# Designing a nanobody against Gar1

The target is Gar1, an H/ACA RNA-protein complex protein from Thermoprotei, possibly a single domain of it: MRRLGKVIRAKGRKIIVKATFAPRINQIVYGYDLNPIGRIADVFGPVNSPYVSVLLNVNVNGTKYLGRYLFIKPGFRHRR

The starting binder is a nanobody: EVQLVESGGGLVQPGGSLRLSCAASGYTVSNSPSGWYRQAPGKGREFVAAIHDDGEENYADSVKGRFTISRDNSKNTVYLQMNSLRAEDTAVYYCAALPDYGDSPRYWGQGTQVTVSS

Co-folded model of the target and the binder:
Amino acid sequence: MRRLGKVIRAKGRKIIVKATFAPRINQIVYGYDLNPIGRIADVFGPVNSPYVSVLLNVNVNGTKYLGRYLFIKPGFRHRR
Amino acid sequence: EVQLVESGGGLVQPGGSLRLSCAASGYTVSNSPSGWYRQAPGKGREFVAAIHDDGEENYADSVKGRFTISRDNSKNTVYLQMNSLRAEDTAVYYCAALPDYGDSPRYWGQGTQVTVSS
């Protein structure tokens, strides 16, 4: 999978990731445990290192992922 | 059709080691994420370790430093080396694969029993 970035904040049903690129809205986000944990909700901040909010699936504890990397499905250009 | 066959489980003393194998068919282990999960009696299935298609490894905190996930692409096989085993590691261990990164159901093996007892 493609590494999105580290979780820097967990608040309610949203977590904030400091990313190295801007993902697409609604992409499925996976935890370090390969479980789908939510979807990209918003992308904001610096172009080269954006903040990414993830809307968590119901019953997902966002604090479990603090300080851990999250992942998304790799794009076709980077799958090799 | 994706098939996963676990082997290498057994009875071992505390502090001992085991190596689990997951022989895969119907997909290439280097092209998609694979993982190990375990289920102890009366508990839910919990994450143990994952290896990504790019080779990145992730571990549950409870096994970090003791367990190592790896793969042999020539044998299309994923391994779990378990060292310094404890009674709490007693469980059925399952191999899992995500050949479509969650676009299709996750595939599971039948499981292999690991029992850590003196």
């Amino acid at each position: 999978m493609r590494r999105l970035g580290k979780v820097i904040r967990a608040k309610g049903r949203k977590i904030i990731v400091k990313a190295t690129f801007a993902p697409r809205i609604n992409q499925i986000v996976y935890g370090y445990d390969l479980n789908p944990i939510g979807r990209i909700a918003d992308v904001f901040g610096p172009v080269n290192s954006p903040y990414v909010s993830v809307l968590l699936n119901v019953n997902v504890n966002g604090t479990k992922y603090l300080g851990r990397y999250l992942f998304i499905k790799p794009g076709f250009r980077h799958r090799r | 059709e994706v098939q996963l066959v676990e082997s290498g489980g057994g009875l071992v003393q505390p502090g001992g080691s085991l190596r689990l194998s997951c022989a895969a068919s119907g997909y290439t282990v280097s092209n998609s994420p694979s993982g190990w999960y375990r289920q102890a009696p009366g508990k839910g299935r919990e994450f143990v370790a994952a290896i990504h298609d790019d080779g990145e490894e992730n571990y549950a905190d409870s096994v970090k430093g003791r367990f190592t996930i790896s793969r042999d692409n020539s044998k299309n096989t994923v391994y779990l080396q378990m060292n310094s085993l404890r009674a709490e590691d007693t469980a059925v261990y399952y191999c899992a694969a995500l050949p479509d990164y969650g676009d299709s159901p996750r595939y599971w093996g039948q499981g292999t029993q690991v029992t850590v007892s003196s």

The site combines target strand residues, including Arg3, Tyr30 and Phe71, with loop residues such as Met1, Tyr32 to Pro36, Lys73 and Pro74. All structures and outcomes here come from computation, not experiment.

Numbering runs sequentially along each chain, not by an antibody scheme. Mutations are always in the binder, and each design is built on and compared with the incumbent, the best so far.

## Around target Tyr32 and Lys73

What happens with Asn58Lys + Tyr101Asp?

Prediction: The design scores far below the starting binder. Originally, CDR2's Asn58 rests on target Tyr32, while CDR3's Tyr101 lies against target Met1, Lys73 and Pro74. The variant has no reliable pose. Losing the broad aromatic surface may be costly, but either mutation could be responsible.

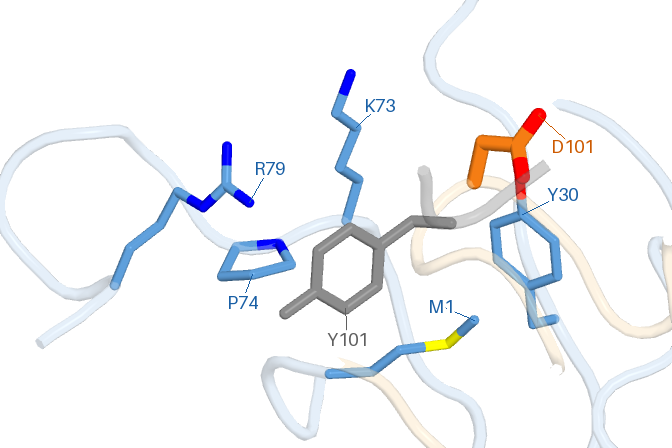
Tyr101Asp, overlaid on the earlier pose near target Met1, Tyr30, Lys73 and Pro74, with the old side chain gray, the new orange and target residues blue. The close-ups each come from a single predicted structure, whose polar contacts are dashed; the text counts only contacts that most of the models share.

How does Pro105Lys fare in CDR3?

Prediction: It is favored by the calculation and becomes the incumbent. Pro105 has no consistent contact and lysine only grazes target Lys73, but the pose shifts. Binder His52 trades target Leu34 for Tyr32, and binder Asp54 gains a salt bridge to target Arg3, while some other contacts lapse. Removing proline's constraint may let the loop settle differently.

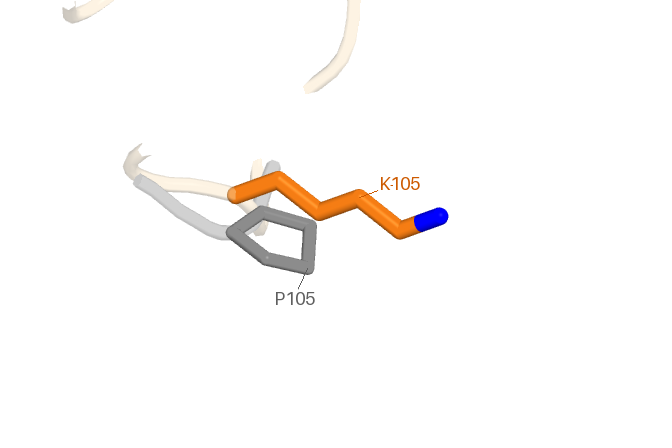
Pro105Lys, with the old binder overlaid on the new pose and no target residue near enough to draw.

What does Asn58Tyr do?

Prediction: The design is predicted to bind more tightly and takes over as incumbent. Both side chains lie against target Tyr32, but a ring probably offers this aromatic neighbor a broader surface than an amide does. Binder His52 also regains its contact with target Leu34.

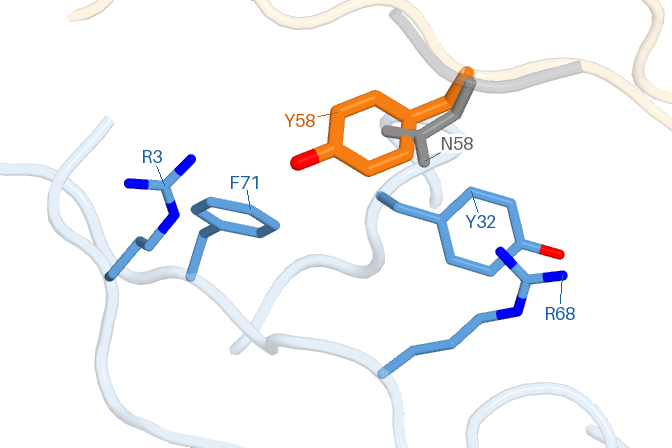
Asn58Tyr near target Arg3, Tyr32, Arg68 and Phe71.

## Around target Met1, Arg3 and Leu34

What follows from His52Tyr + Glu56Ser in CDR2?

Prediction: The effect is positive, and both mutations are kept. Tyr52 retains histidine's contacts with target Tyr32, Leu34 and Phe71, reaches Met1, and hydrogen-bonds to the backbone of Gly31 as well as Tyr32. Position 56 only brushes target Arg3 either way. A larger ring filling this hydrophobic patch is a plausible explanation, though neither mutation is tested alone.

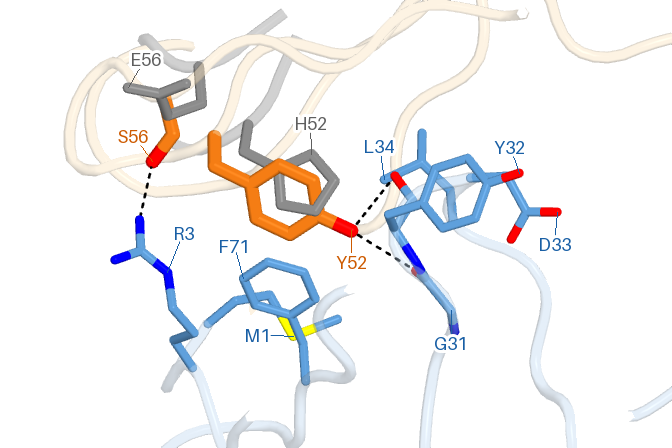
His52Tyr + Glu56Ser with target Met1, Arg3, Gly31, Tyr32, Leu34 and Phe71.

And Tyr52Arg + Arg106Asn?

Prediction: The pair is strongly disfavored. Arg52 holds on to target Phe71 and the Gly31 backbone but gives up Met1, Tyr32 and Leu34. In CDR3, Arg106 covers target Leu34 and Pro36, whereas the shorter asparagine hardly reaches Leu34. Both changes strip packing from the same leucine, which may explain the drop.

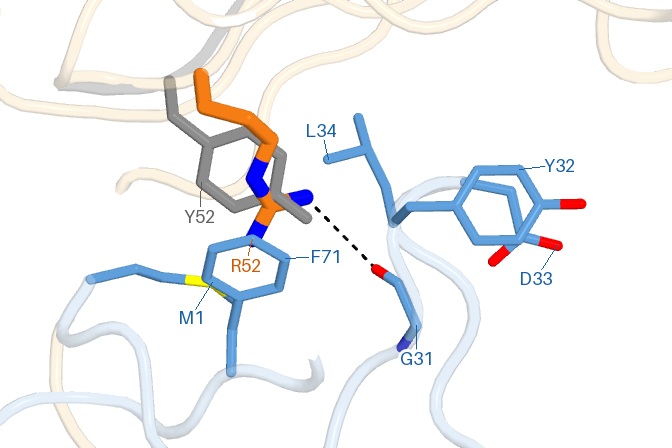
Tyr52Arg among target Met1, Gly31, Tyr32, Leu34 and Phe71.

Where does Pro33Asp + Asp103Tyr land?

Prediction: Far below the incumbent, with no dependable pose. CDR1's Pro33 sits against target Met1 and Leu34, nonpolar surroundings where a carboxylate would be poorly solvated. CDR3's Asp103 has a backbone hydrogen bond with target Lys73 that a bulky ring might disturb. The two effects cannot be separated.

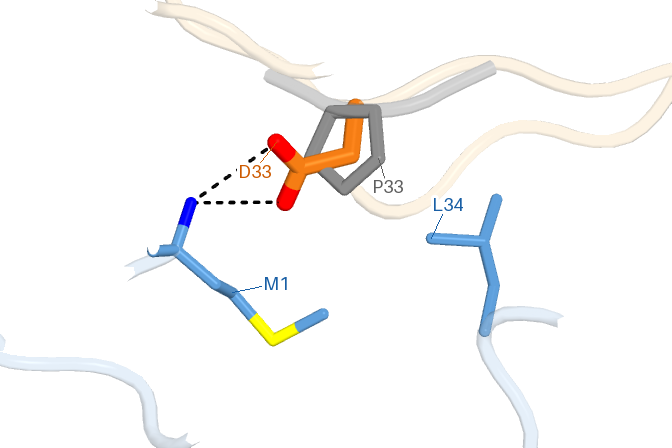
Pro33Asp beside target Met1 and Leu34.

What is the effect of Asp54Ile in CDR2?

Prediction: The design is expected to bind more weakly. Asp54 forms a salt bridge with target Arg3, which isoleucine merely skims, and a backbone hydrogen bond from binder Tyr59 to target Arg68 also goes. The lost charge pairing is the likeliest cause.

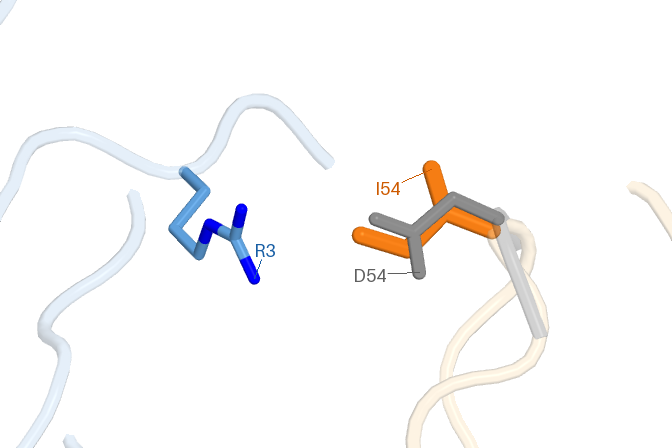
Asp54Ile next to target Arg3.

## Around target Ile28 and Tyr30

How does Ser104Asp compare?

Prediction: It scores about level with the incumbent and is not kept. Ser104, in CDR3, is only loosely in touch with target Tyr30 and Lys73. Aspartate leans on target Ile28 and forms a salt bridge with Lys73, while binder Tyr59 loses its bond to target Arg68. A new salt bridge does not guarantee a gain.

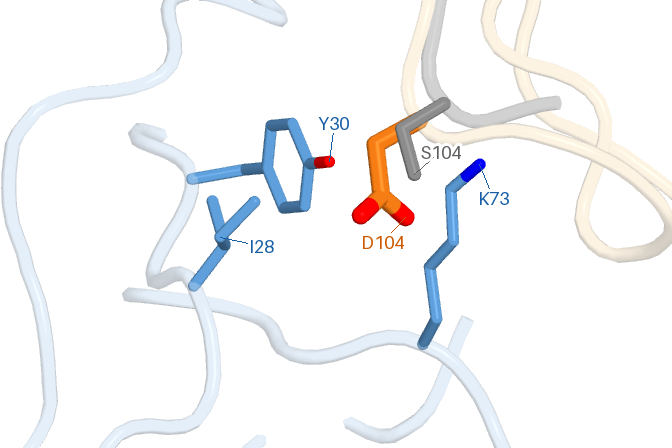
Ser104Asp with target Ile28, Tyr30 and Lys73.

What about Pro33Gly + Ser104Asp?

Prediction: This design scores above the incumbent and replaces it. Glycine retains little of proline's contact with target Met1 and Leu34. However, binder Tyr52 and Arg106 gain hydrogen bonds to the target Leu34 backbone, and binder Asp53 now packs against target Met1. Asp104 meets target Ile28 and makes a backbone hydrogen bond with Tyr30.

Since Ser104Asp alone is neutral, Pro33Gly appears to matter, by itself or in combination, perhaps by giving its neighbors room.

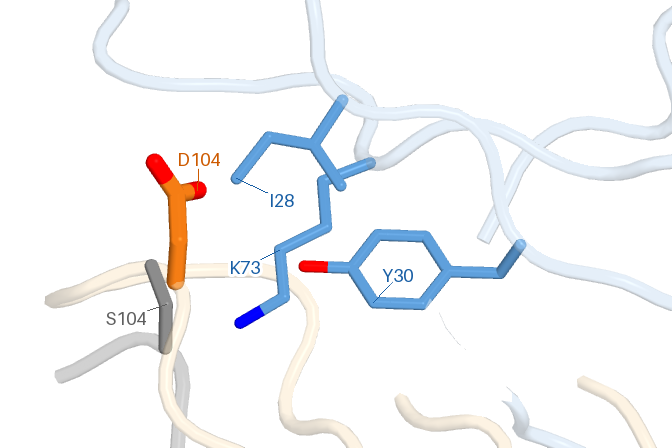
Ser104Asp, in the design with Pro33Gly, near target Ile28, Tyr30 and Lys73.

## CDR1 and its partners

What comes of Gly35Asn + Tyr58Phe?

Prediction: The effect is strongly negative, and no convincing pose emerges. CDR1's Gly35 lies at the fringe of target Leu34, where asparagine may not fit. Tyr58 now spans target Tyr32, Tyr69 and Phe71, and phenylalanine would preserve its ring. Crowding at position 35 is therefore a reasonable suspect, although the missing hydroxyl could count too.

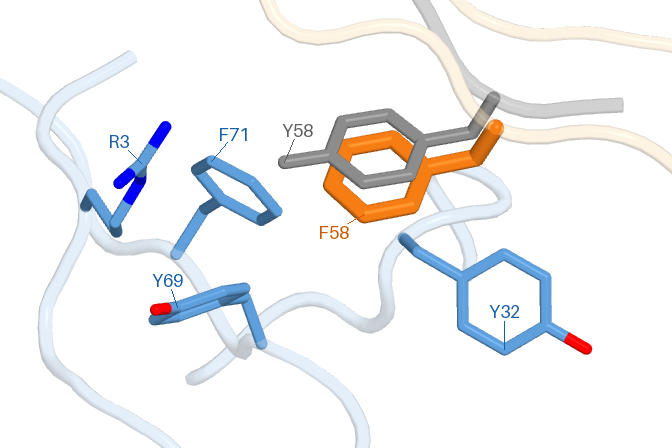
Tyr58Phe with target Arg3, Tyr32, Tyr69 and Phe71.

How is Ser32Val + Asp104Asn judged?

Prediction: The calculation disfavors it heavily. Binder position 32 still just grazes target Met1, and Asn104 reproduces aspartate's contacts with target Ile28 and Tyr30. Elsewhere, binder Tyr52 loses hydrogen bonds to the backbone of target Tyr32 and Leu34, as does binder Asp100 with target Met1. Contacts at the mutated positions do not explain so large a fall.

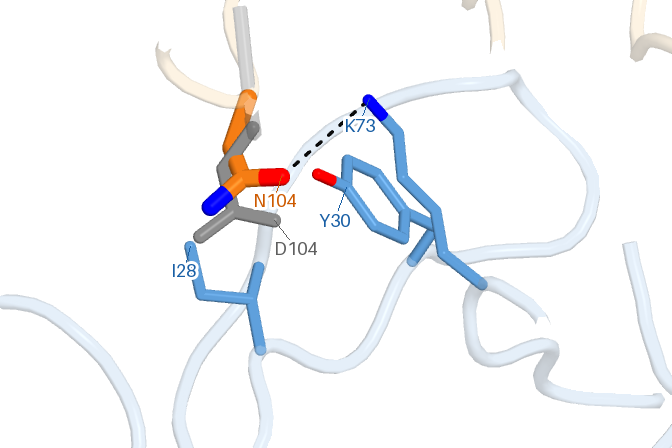
Asp104Asn near target Ile28, Tyr30 and Lys73.

What does Gly33Ala + Tyr52Phe change?

Prediction: Essentially nothing in the outcome, so the incumbent stays. Alanine makes firmer contact with target Met1 than glycine does. Phe52 keeps the packing against target Met1, Tyr32, Leu34 and Phe71 but lacks tyrosine's hydrogen bonds. This suggests that the ring matters more than the hydroxyl, unless alanine is offsetting a loss.

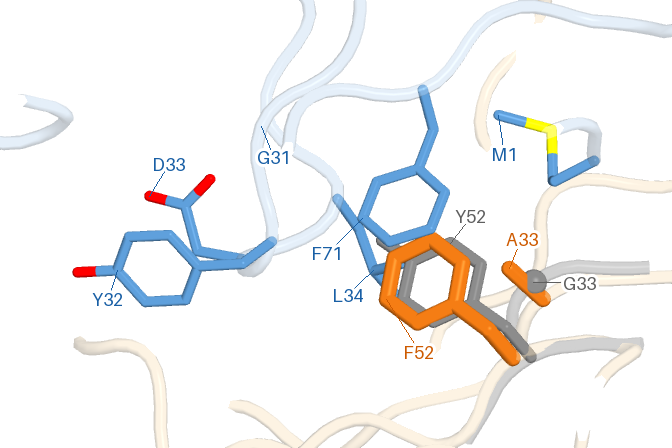
Gly33Ala + Tyr52Phe with target Met1, Gly31, Tyr32, Leu34 and Phe71.

## CDR3 and the surroundings of target Leu34

How does Pro99Val turn out?

Prediction: It scores below the incumbent. Either residue makes the backbone hydrogen bond with target Lys73. With valine, though, binder Tyr101 leaves target Pro74, and binder Tyr52 loses its bonds to the backbone of target Tyr32 and Leu34. Proline may hold CDR3 in a useful shape here.

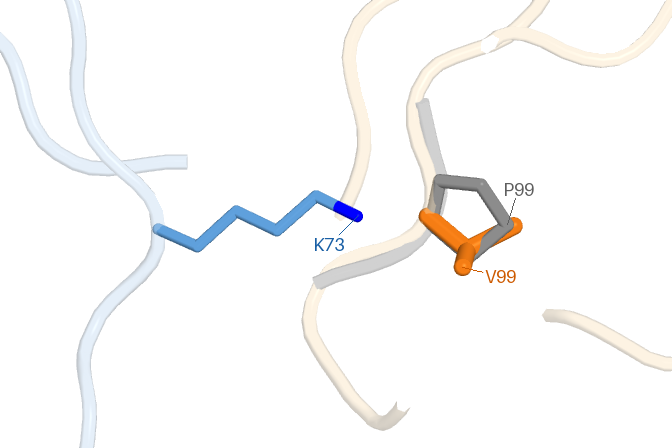
Pro99Val beside target Lys73.

What results from Ala50Asp + Asp104Leu?

Prediction: The design is predicted to bind much more weakly and has no trustworthy pose. CDR2's Ala50 packs against target Leu34, so aspartate would press a charge onto a hydrocarbon side chain. Leucine changes the size and polarity of position 104, beside target Ile28 and Tyr30. Either could be disruptive.

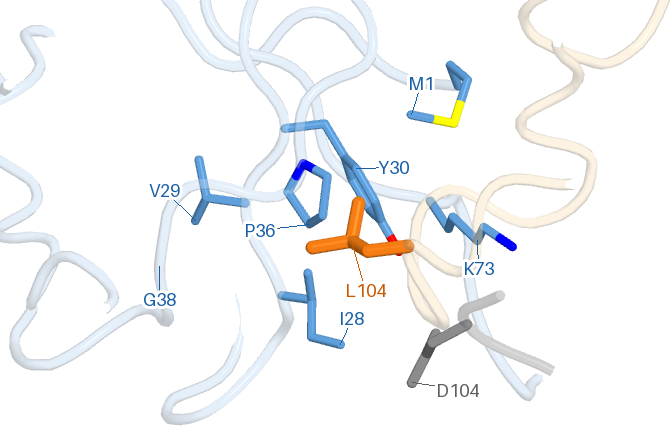
Asp104Leu, overlaid on the earlier pose near target Ile28, Tyr30, Pro36 and Lys73.

And Gly35Ser + Ala96Pro?

Prediction: The effect is large and negative. Ser35 contacts target Leu34 more fully than glycine does, while position 96, at the base of CDR3, remains marginal to it. Binder Ala50 loses Leu34, and binder Asp104 swaps its bond with target Tyr30 for a salt bridge to Lys73. Serine may displace the leucine, or proline may distort the binder's backbone.

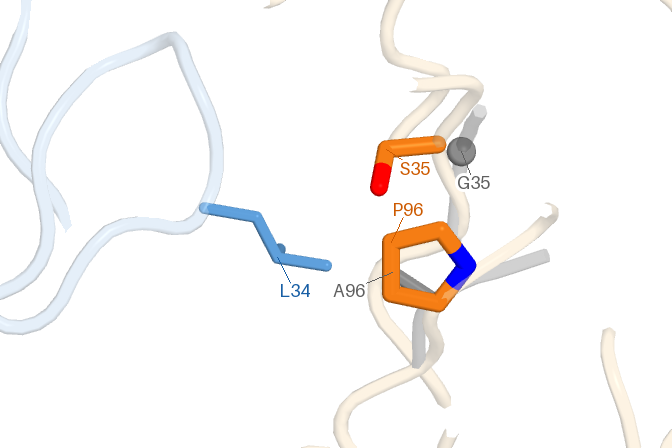
Gly35Ser + Ala96Pro around target Leu34.

What happens with Leu98Gln + Asp100Ala in CDR3?

Prediction: The pair is disfavored. Leu98 lies against target Met1, Tyr30 and Leu34. Glutamine gives up Met1 but adds hydrogen bonds to target Lys73 and the Leu34 backbone. Ala100 touches target Met1 and Pro74 without aspartate's bond to the Met1 backbone, and binder Tyr52 and Asp104 also lose hydrogen bonds. The new polar contacts apparently fail to repay these losses.

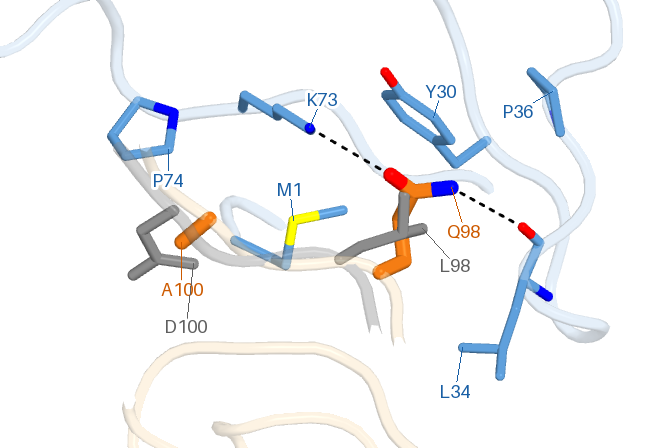
Leu98Gln + Asp100Ala with target Met1, Tyr30, Leu34, Lys73 and Pro74.

## The whole interface

The best design carries Pro33Gly + His52Tyr + Glu56Ser + Asn58Tyr + Ser104Asp + Pro105Lys. It scores far above the starting binder and has a confidently predicted interface.

Its sequence is: EVQLVESGGGLVQPGGSLRLSCAASGYTVSNSGSGWYRQAPGKGREFVAAIYDDGSEYYADSVKGRFTISRDNSKNTVYLQMNSLRAEDTAVYYCAALPDYGDDKRYWGQGTQVTVSS

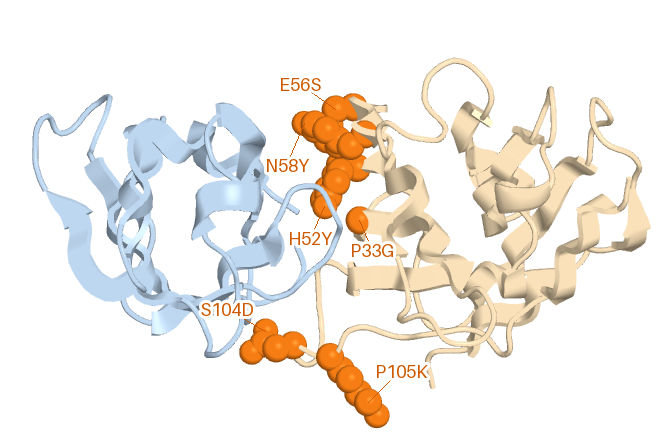
The final complex, with the target pale blue, the binder pale orange and side chains that differ from the start as orange spheres.

## What Gar1 wants from a binder

The predictions favor covering target Met1, Tyr32, Leu34 and Phe71 with aromatic and nonpolar side chains. That means tyrosine, or possibly phenylalanine, at binder position 52 and tyrosine at 58, supported by Ala50 and Leu98. Framework residues Tyr37 and Phe47, never varied, engage the target's Tyr32–Asp33 stretch. The best design keeps binder positions 33 and 35 small.

Around this core, the calculation prefers Asp54 opposite target Arg3, and a CDR3 with proline at 99 but lysine instead of proline at 105. That loop follows the target through Asp100 at Met1, Tyr101 at Pro74, Asp103 at Lys73, Asp104 at Ile28 and Tyr30, and Arg106 at Leu34.

The predictions argue against placing charges at binder positions 33, 50 or 52, enlarging Gly35, and exchanging packing for hydrogen bonds at 98. Each of these warnings rests on paired mutations, so it is less certain than the evidence from single changes.